# Designing a minibinder for an Acidimicrobiales nucleotidyltransferase family protein

The target is a nucleotidyltransferase family protein from Acidimicrobiales, or possibly one domain of it.

Target sequence: MTDEAPALDAEAIIAVLNAHGVDYVVIGAFAAHASGAPIPPTLDIDFTPSSSPENLRRIADALRELGARLRVASIPEGVPFDPAPQLIVQMAMLNLTCRYGDFDLAFHPSGTGGFEDLTVHATAVLIGDTRARVASLADVIRSKRAAARPKDLRVLPTLEQYARSRGIELGDTTE

Starting binder sequence: MRANALRNPQDNPEFQEAVAEFLALPGWRERAPLLIRYMVAASQGRTDEEQDALGEEFRREFRR

The two are predicted to dock like this:
Amino acid sequence: MTDEAPALDAEAIIAVLNAHGVDYVVIGAFAAHASGAPIPPTLDIDFTPSSSPENLRRIADALRELGARLRVASIPEGVPFDPAPQLIVQMAMLNLTCRYGDFDLAFHPSGTGGFEDLTVHATAVLIGDTRARVASLADVIRSKRAAARPKDLRVLPTLEQYARSRGIELGDTTE
Amino acid sequence: MRANALRNPQDNPEFQEAVAEFLALPGWRERAPLLIRYMVAASQGRTDEEQDALGEEFRREFRR
Repeated sequence: MTDEAPALDAEAIIAVLNAHGVDYVVIGAFAAHASGAPIPPTLDIDFTPSSSPENLRRIADALRELGARLRVASIPEGVPFDPAPQLIVQMAMLNLTCRYGDFDLAFHPSGTGGFEDLTVHATAVLIGDTRARVASLADVIRSKRAAARPKDLRVLPTLEQYARSRGIELGDTTE
Repeated sequence: MRANALRNPQDNPEFQEAVAEFLALPGWRERAPLLIRYMVAASQGRTDEEQDALGEEFRREFRR
């Protein structure tokens, strides 16, 4: 067996979020791949949820159903925690794992104004049999440019070339 | 650069090392609130200097 990480079942995670009425936008490499960008499928999925008090309560319920645990490198099964809204509101990023794979909640991705900003250009995409709101490729690129991590810089040329081939405007960056 | 290197704790070696040390202790589950408090503070976009101080404080608390 060469598979060291749990397989990502993104459809299952999204289905639980949708069942609890969570407001979110799928972001990052998963969103870019879902838009057709020619990058490999990712091993995790990232979300930017709304931070409204009602949505934080819905997130808490969804995380409890998922049995979500805090993800740390030293314990593959994760660290159990109570995802109460008052805890969630204090964290800019939750790195999580569950039986369906790894996922992150990022309330303020680099270069974005969070949920309210990302939802403006988000589109509905079918992931398996489940619908999800997915960030536009332009917004994924905008966020990766601002983050500028080595992994972001490596994938950006591919994403930017694909976006240009599709006639997508990329804002104020020039090449 | 500004205080922007620590956007994701998974990419912070100091954080990962401190957590691993804590989780290696027998009976760490009874002290889980200490770990959760550290994780909350570390998630808040702090400078490298602040992250180092948080890790040192966390270690002092769990080593006693």

All structures and binding outcomes described here come from computation, and none has been measured.

## Helix 2 and the N-terminal loop

What does A32S+Q44H do to the starting binder?

Predicted affinity rises. Near the end of helix 2, H44 keeps the hydrogen bond that glutamine made to the backbone of target Q90 and also rests against target A92. Binder S43 trades its contact with target M91 for a hydrogen bond to the A92 backbone. Position 32 has no steady contact before or after, so the histidine ring is the likelier contributor, though it is not tested alone. This design becomes the template, the best so far, on which new mutations are made until another overtakes it.

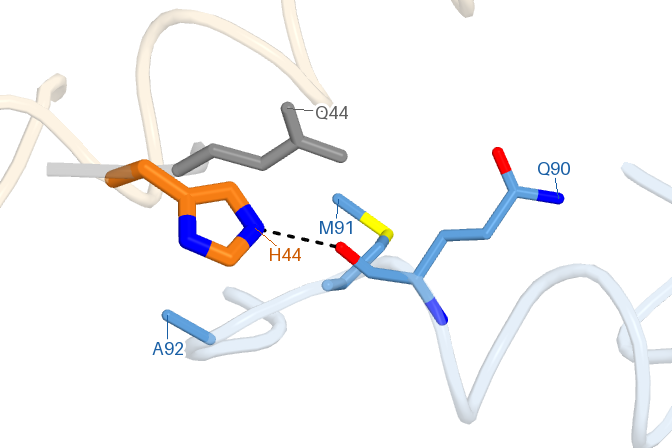
Q44H beside target Q90, M91 and A92, with the old side chain gray, the new one orange and target residues blue. These views use one predicted model apiece and draw its polar contacts as dashes; a bond that most other predictions lack is treated as absent in the text.

How does the template respond to V19I+R29E+V40A?

The modelled interaction gets weaker, and the mutations are dropped. In helix 1, I19 meets target V72 as valine did, while position 29 stays out of steady contact. The smaller A40 keeps target M91 but loses Q90. In the binder's N-terminal loop, L6 leaves target M93 and Q10 lets go of target R71 and N95. These distant losses may matter, but cannot be traced to one mutation.

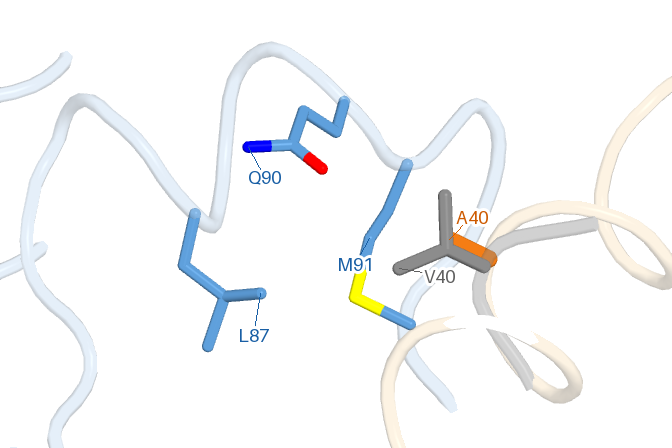
V40A with target L87, Q90 and M91.

What happens when V40A comes as part of R2P+Q10I+V40A?

This variant is a better predicted binder and becomes the template. Q10 hydrogen-bonded to the backbone of target R71 and touched N95; I10 gives up the bond but nestles against R71, V72 and N95, suggesting that this spot favors a nonpolar side chain. Binder N8 gains a hydrogen bond to target D104. A40 now reaches both target Q90 and M91, while P2 loses the contact arginine had with target A148. Since V40A features in both a fall and a rise, it does not settle the outcome by itself.

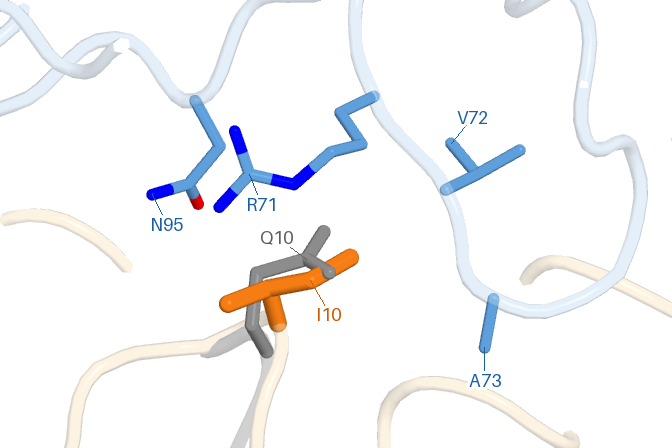
Q10I with target R71, V72, A73 and N95.

## Contacts around the target's strands and loops

The next round tries N8M+D11W+A20E. How does it fare?

Predicted affinity falls sharply, and no reliable pose emerges. In the template, N8 lies against target M93 and hydrogen-bonds to N95 and D104, bonds that methionine cannot reproduce. D11 and A20 only graze target K151 and S74, respectively. Losing the asparagine is a plausible cause, although the bulky tryptophan or the new charge could contribute. The template stands.

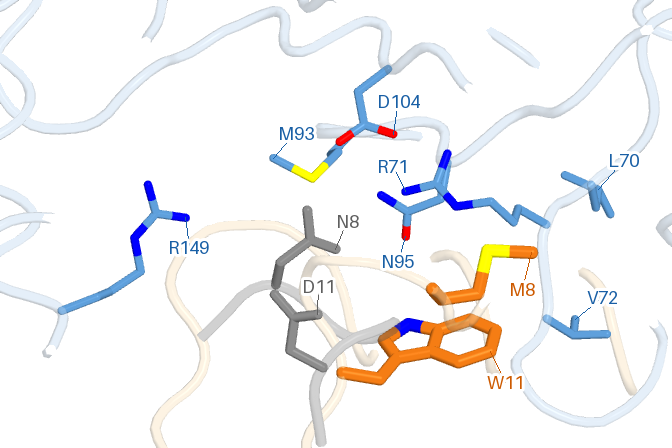
N8M and D11W laid onto the template's pose, with target M93, N95, D104 and R149.

What follows from Q16W+I36V, one mutation in each helix?

The result is a much poorer predicted binder with no dependable placement, and it is discarded. Q16 touches target A73 and hydrogen-bonds to its backbone, while I36 leans on target L87. Tryptophan may be too large to take over the first role, and valine may be too short for the second.

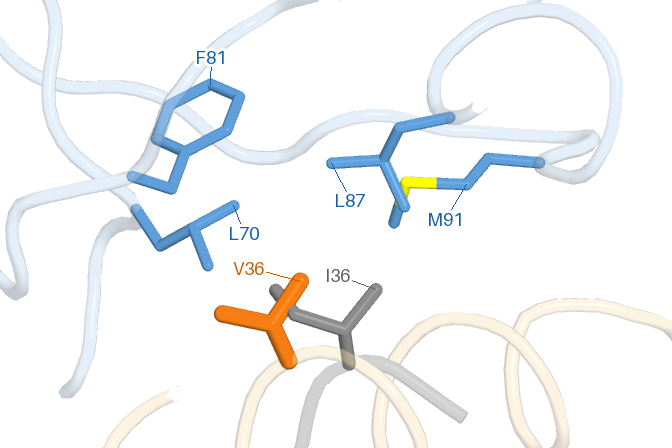
I36V with target L70, F81, L87 and M91.

How does L23Y+I36P compare with the template?

It is predicted to bind far worse and is set aside. Y23 still meets target I75 and V79, and P36 still meets L87. Binder W28 loses target V79 and I10 gains A73, but these small changes hardly explain the drop. Proline lacks the backbone NH that a helix needs, so it may destabilize helix 2.

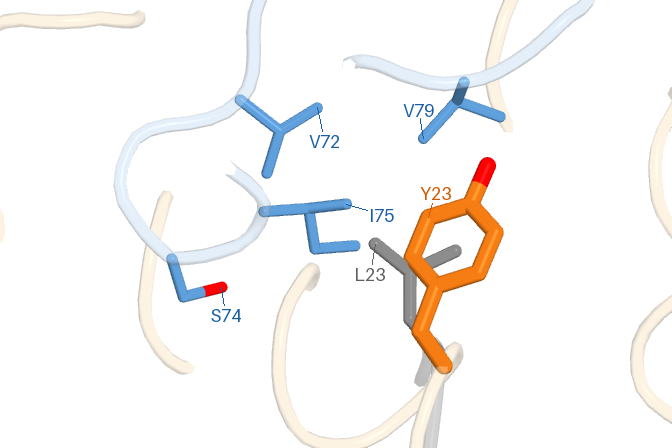
L23Y with target V72, S74, I75 and V79.

What is the effect of three acidic residues, N8D+I10E+A20D?

Predicted affinity falls, so the template stays. D8 forms a salt bridge with target R149, E10 forms one with R71, and D20 hydrogen-bonds to S74. However, D8 lacks asparagine's bonds to target N95 and D104, and E10 loses V72 while bringing its negative charge near D104. The binder shifts, pulling Q16 off target A73. The new salt bridges apparently do not make up for the repulsion and the lost fit.

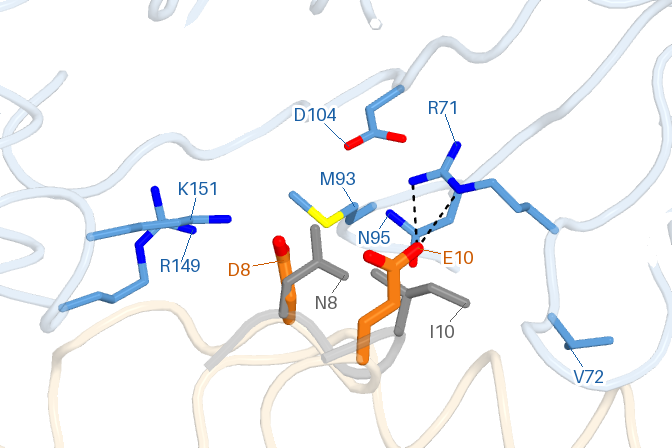
I10E and N8D with target R71, V72, N95, D104 and R149.

## The face of helix 2 and the neighboring loop

Where does P2E+L6I+M39K leave the design?

The modelled interaction gets much weaker, and none of the three is kept. Position 2 has no steady contact either way, and I6 loses leucine's faint contacts with target S110, A147 and R149. K39 still lies against target L70, but puts a charge where methionine offered a nonpolar partner, which is probably costly. Binder Q16 also stops resting on target A73, and A40 on Q90.

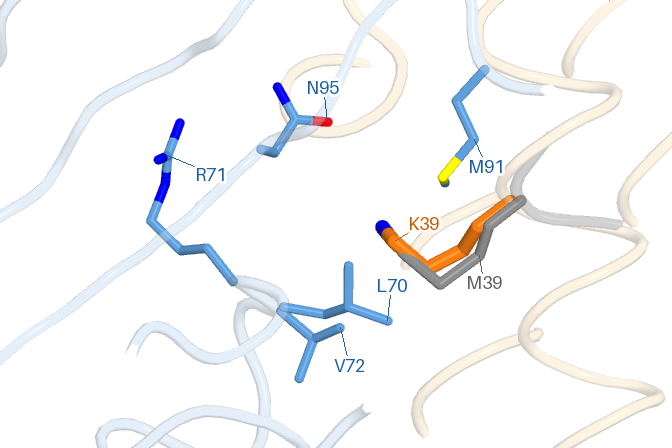
M39K with target L70, R71, V72 and M91.

What comes of D11M+L35M+S43K?

This variant is predicted to bind much worse and goes no further. M35 sits more fully against target V79, while M11 loses a glancing contact with K151. S43 fitted against target A92 and M93 and bonded to the A92 backbone; the longer K43 instead touches M91 and bonds to the M93 backbone. The pose moves, and binder N8 loses target M93, N95 and D104. Lysine may be too large here, dislodging the neighboring loop.

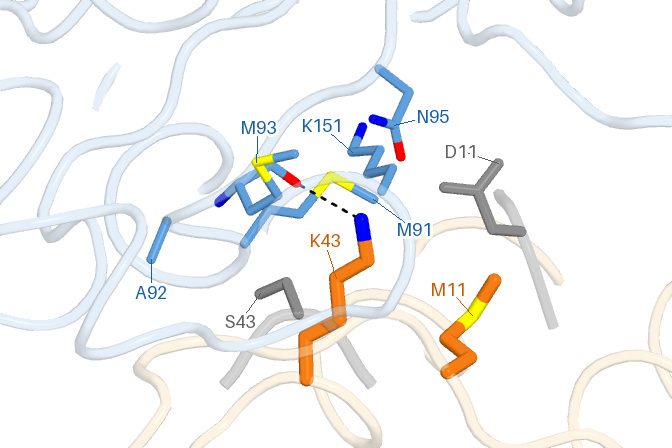
S43K and D11M with target M91, A92, M93 and K151.

How do the helix 2 mutations L35K+A40F play out?

Predicted affinity falls steeply, with no trustworthy pose, and the template is retained. L35 only brushes the nonpolar target V79, an unlikely partner for lysine. A40 sits against target Q90 and M91, where valine also fitted but a phenylalanine ring may lack room. Either mutation could be responsible.

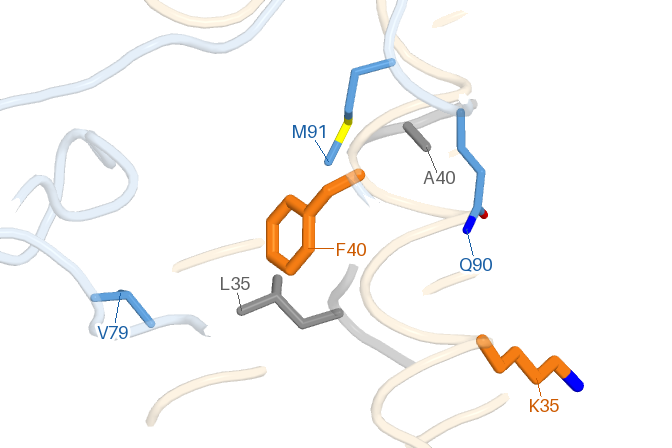
A40F and L35K laid onto the template's pose, with target V79, Q90 and M91.

P2R+I10Q+V19I restores two starting residues and enlarges a third. What results?

It is a far poorer predicted binder and is not adopted. R2 finds no steady partner, and I19 keeps valine's contact with target V72. Q10 regains its bond to the target R71 backbone but gives up isoleucine's packing against R71 and V72. As the binder shifts, N8 loses its bond to target D104 and Q16 leaves A73. This supports, without proving, a role for I10 in the earlier gain.

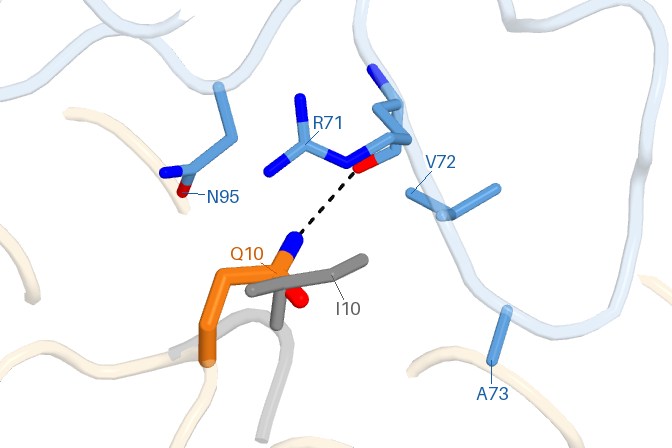
I10Q with target R71, V72, A73 and N95.

What difference does L6E+L23V make?

Predicted affinity is about unchanged, so the template remains. E6, like leucine, only skims target S110 and R149, and the shorter V23 keeps target I75 but loses V79. In the adjusted pose, binder L35 covers V79, W28 reaches I75, and D11 forms a salt bridge with target K151. These gains may offset the losses, which include A40's contact with target Q90.

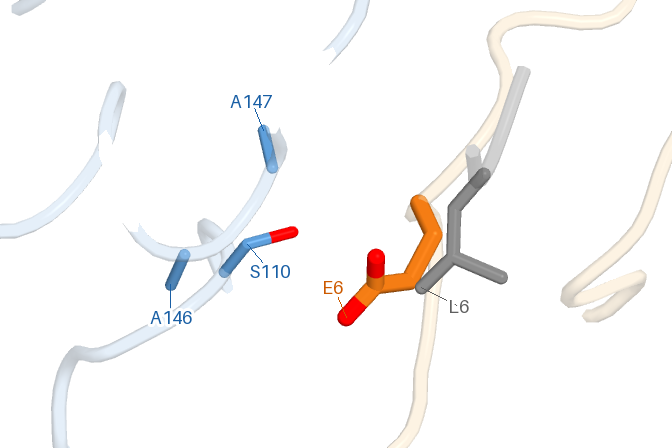
L6E with target S110, A146 and A147.

## Helix 1 and the positions flanking it

What does the pair Q16N+A40P bring?

The modelled interaction gets far weaker, no convincing pose is found, and the pair is dropped. Asparagine keeps glutamine's amide but is one carbon shorter, so it may not reach the backbone of target A73. Proline at 40 could distort helix 2 just where it meets target Q90 and M91.

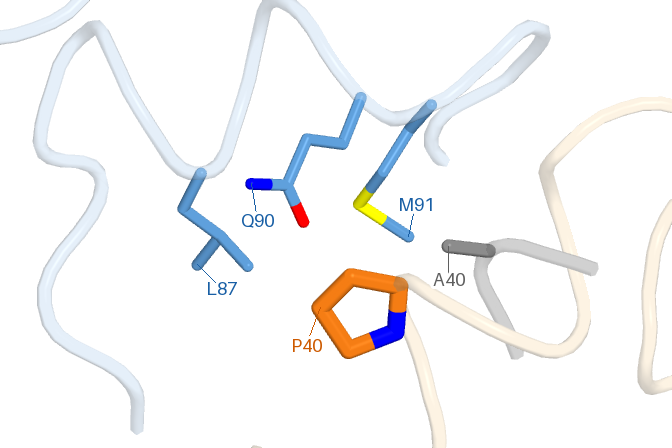
A40P with target L87, Q90 and M91.

How does I10S+I36Y affect the interface?

Predicted affinity falls a long way, leaving the template in place. Y36 extends beyond target L87 to L70 and F81, but S10 keeps only N95, losing R71 and V72. More contact at 36 does not rescue the design. The small polar serine may leave an important patch uncovered, or the tyrosine may itself fit badly.

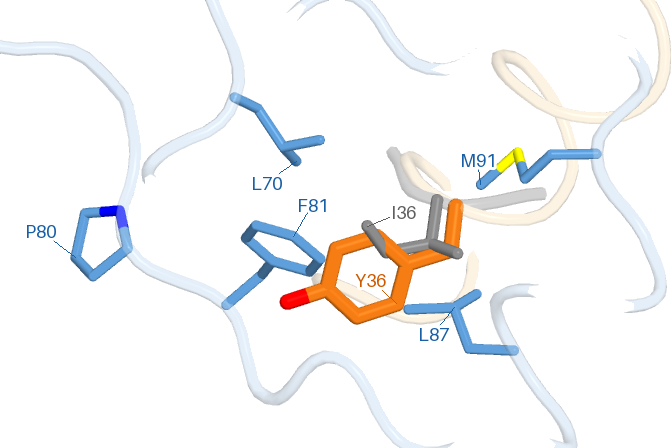
I36Y with target L70, F81 and L87.

P9L+A20Q alters two residues that touch the target only lightly. What happens?

The variant is predicted to bind far worse and is abandoned. Q20 gains a hydrogen bond to target S74, while L9 loses proline's slight contact with N95. The binder repositions, taking N8's bond from target D104 and I10 away from R71 and V72. Proline's rigidity may help hold these two neighbors in place.

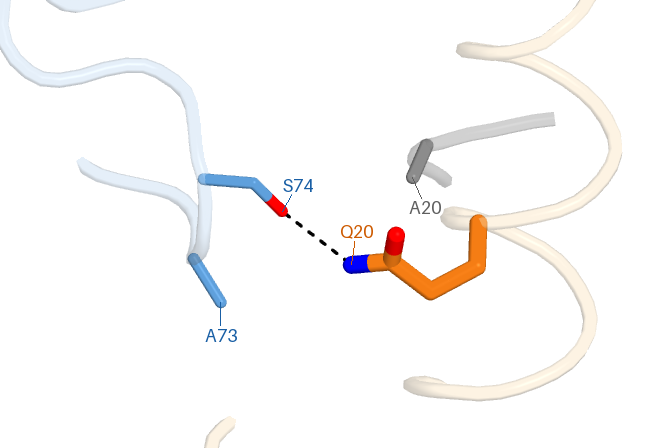
A20Q with target A73 and S74.

What about Q16L+A20S, both in helix 1?

This is a much poorer predicted binder, and the template holds. Leucine has no side-chain group to bond with the backbone of target A73, and neither L16 nor S20 makes steady contact. In the altered pose, binder N8 loses target M93 and D104, and I10 loses R71. Q16 may therefore help set the position of the whole binder.

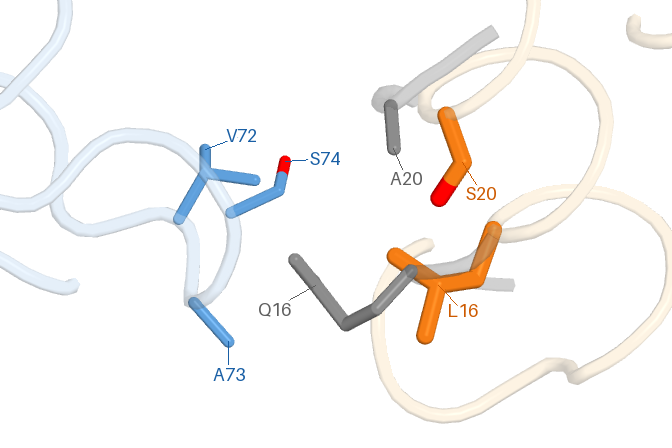
Q16L and A20S with target V72, A73 and S74.

What does N8Q+P9T do in the N-terminal loop?

Predicted affinity falls markedly, and both mutations are discarded. Q8 merely grazes target M93 and makes neither of asparagine's bonds to N95 and D104. T9 brushes N95 much as proline did. The pose changes, with binder I10 losing target R71 and V72, and Q16 its bond to A73. The loop seems to need the amide at the right distance, proline's stiffness, or both.

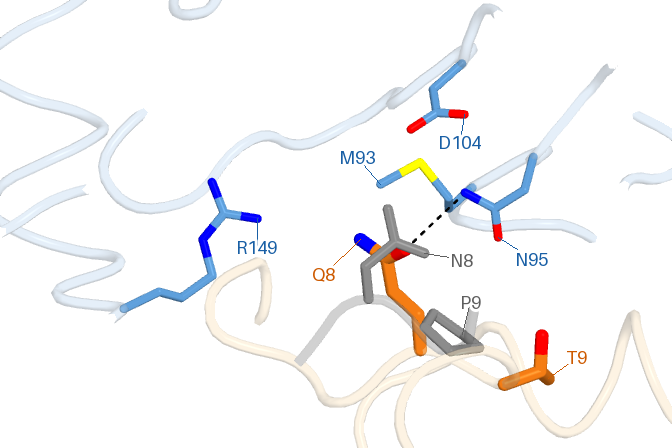
N8Q and P9T with target M93, N95, D104 and R149.

How does V19I perform in the combination V19I+G45R?

The modelled interaction gets stronger, and this design becomes the template. I19 contacts target V72 as valine did, and R45, just past helix 2, has no steady contact, like the glycine before it. The gains lie elsewhere: binder A5 settles against target A147, and L6 and P9 against M93. The contacts do not show how either mutation causes this. V19I also appeared in two poorer predicted binders, so its value is uncertain.

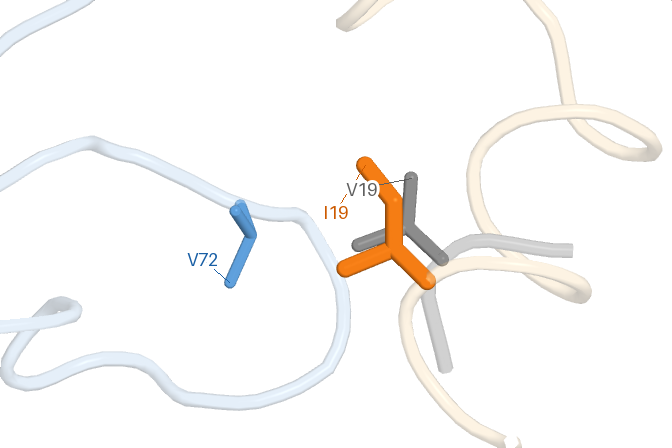
V19I with target V72.

What does I10L+L35N+A40P do to this template?

It is predicted to bind much worse, has no well-defined pose, and is not carried forward. Leucine branches differently from isoleucine and may fit target R71, V72 and N95 less well. N35 replaces a nonpolar side chain near target V79 with a polar one. P40 again accompanies the loss of a reliable pose, which makes helix disruption a reasonable suspect.

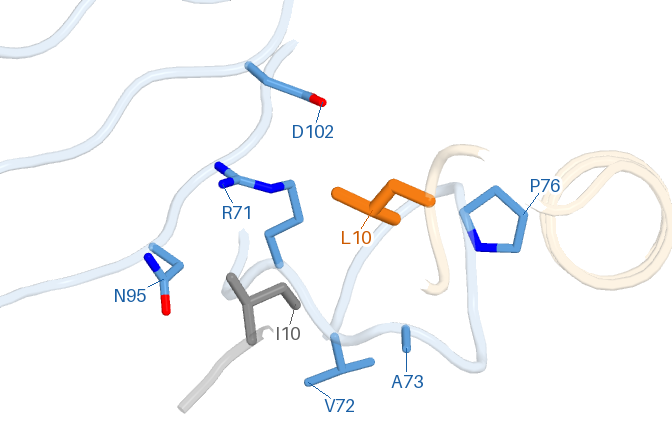
I10L laid onto the template's pose, with target R71, V72, A73 and N95.

## The whole interface

The best design overall is the template produced by V19I+G45R. It differs from the start by R2P+Q10I+V19I+A32S+V40A+Q44H+G45R, is predicted to bind far better, and has a confidently modelled interface.

Final binder sequence: MPANALRNPIDNPEFQEAIAEFLALPGWRERSPLLIRYMAAASHRRTDEEQDALGEEFRREFRR

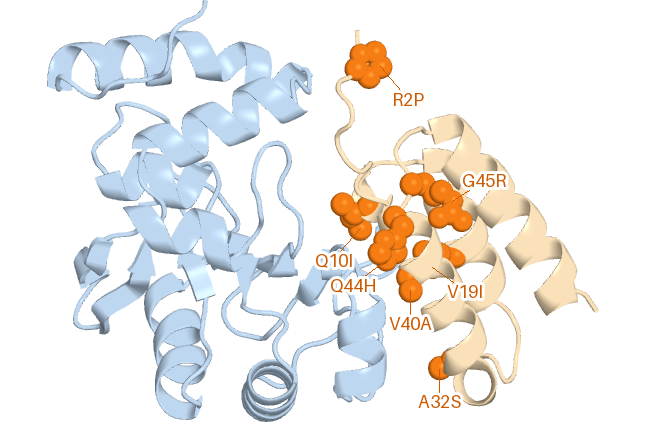
The final complex, with the target pale blue, the binder pale orange and side chains that differ from the start shown as orange spheres.

## What this target wants from a binder

Every round combines mutations, so preferences at single positions are inferences. In the binder's N-terminal loop, the predictions favor asparagine at 8 to hydrogen-bond with target N95, proline at 9 beside target M93, and isoleucine at 10 across target R71, V72 and N95.

In helix 1, they favor glutamine at 16 to reach the backbone of target A73, a branched nonpolar residue at 19 against target V72, and leucine or valine at 23 against target I75. In helix 2, they favor nonpolar I36 and M39 against target L87 and L70, a small residue at 40 against target Q90 and M91, and serine at 43 and histidine at 44 to bond with the target backbone at A92 and Q90.

The predictions weigh against proline at 36 or 40, lysine at 35, 39 or 43, large rings at 16 or 40, and polar replacements for I10. A new salt bridge or hydrogen bond is unlikely to raise predicted affinity if it comes at the cost of the contacts made by binder N8, I10 and Q16.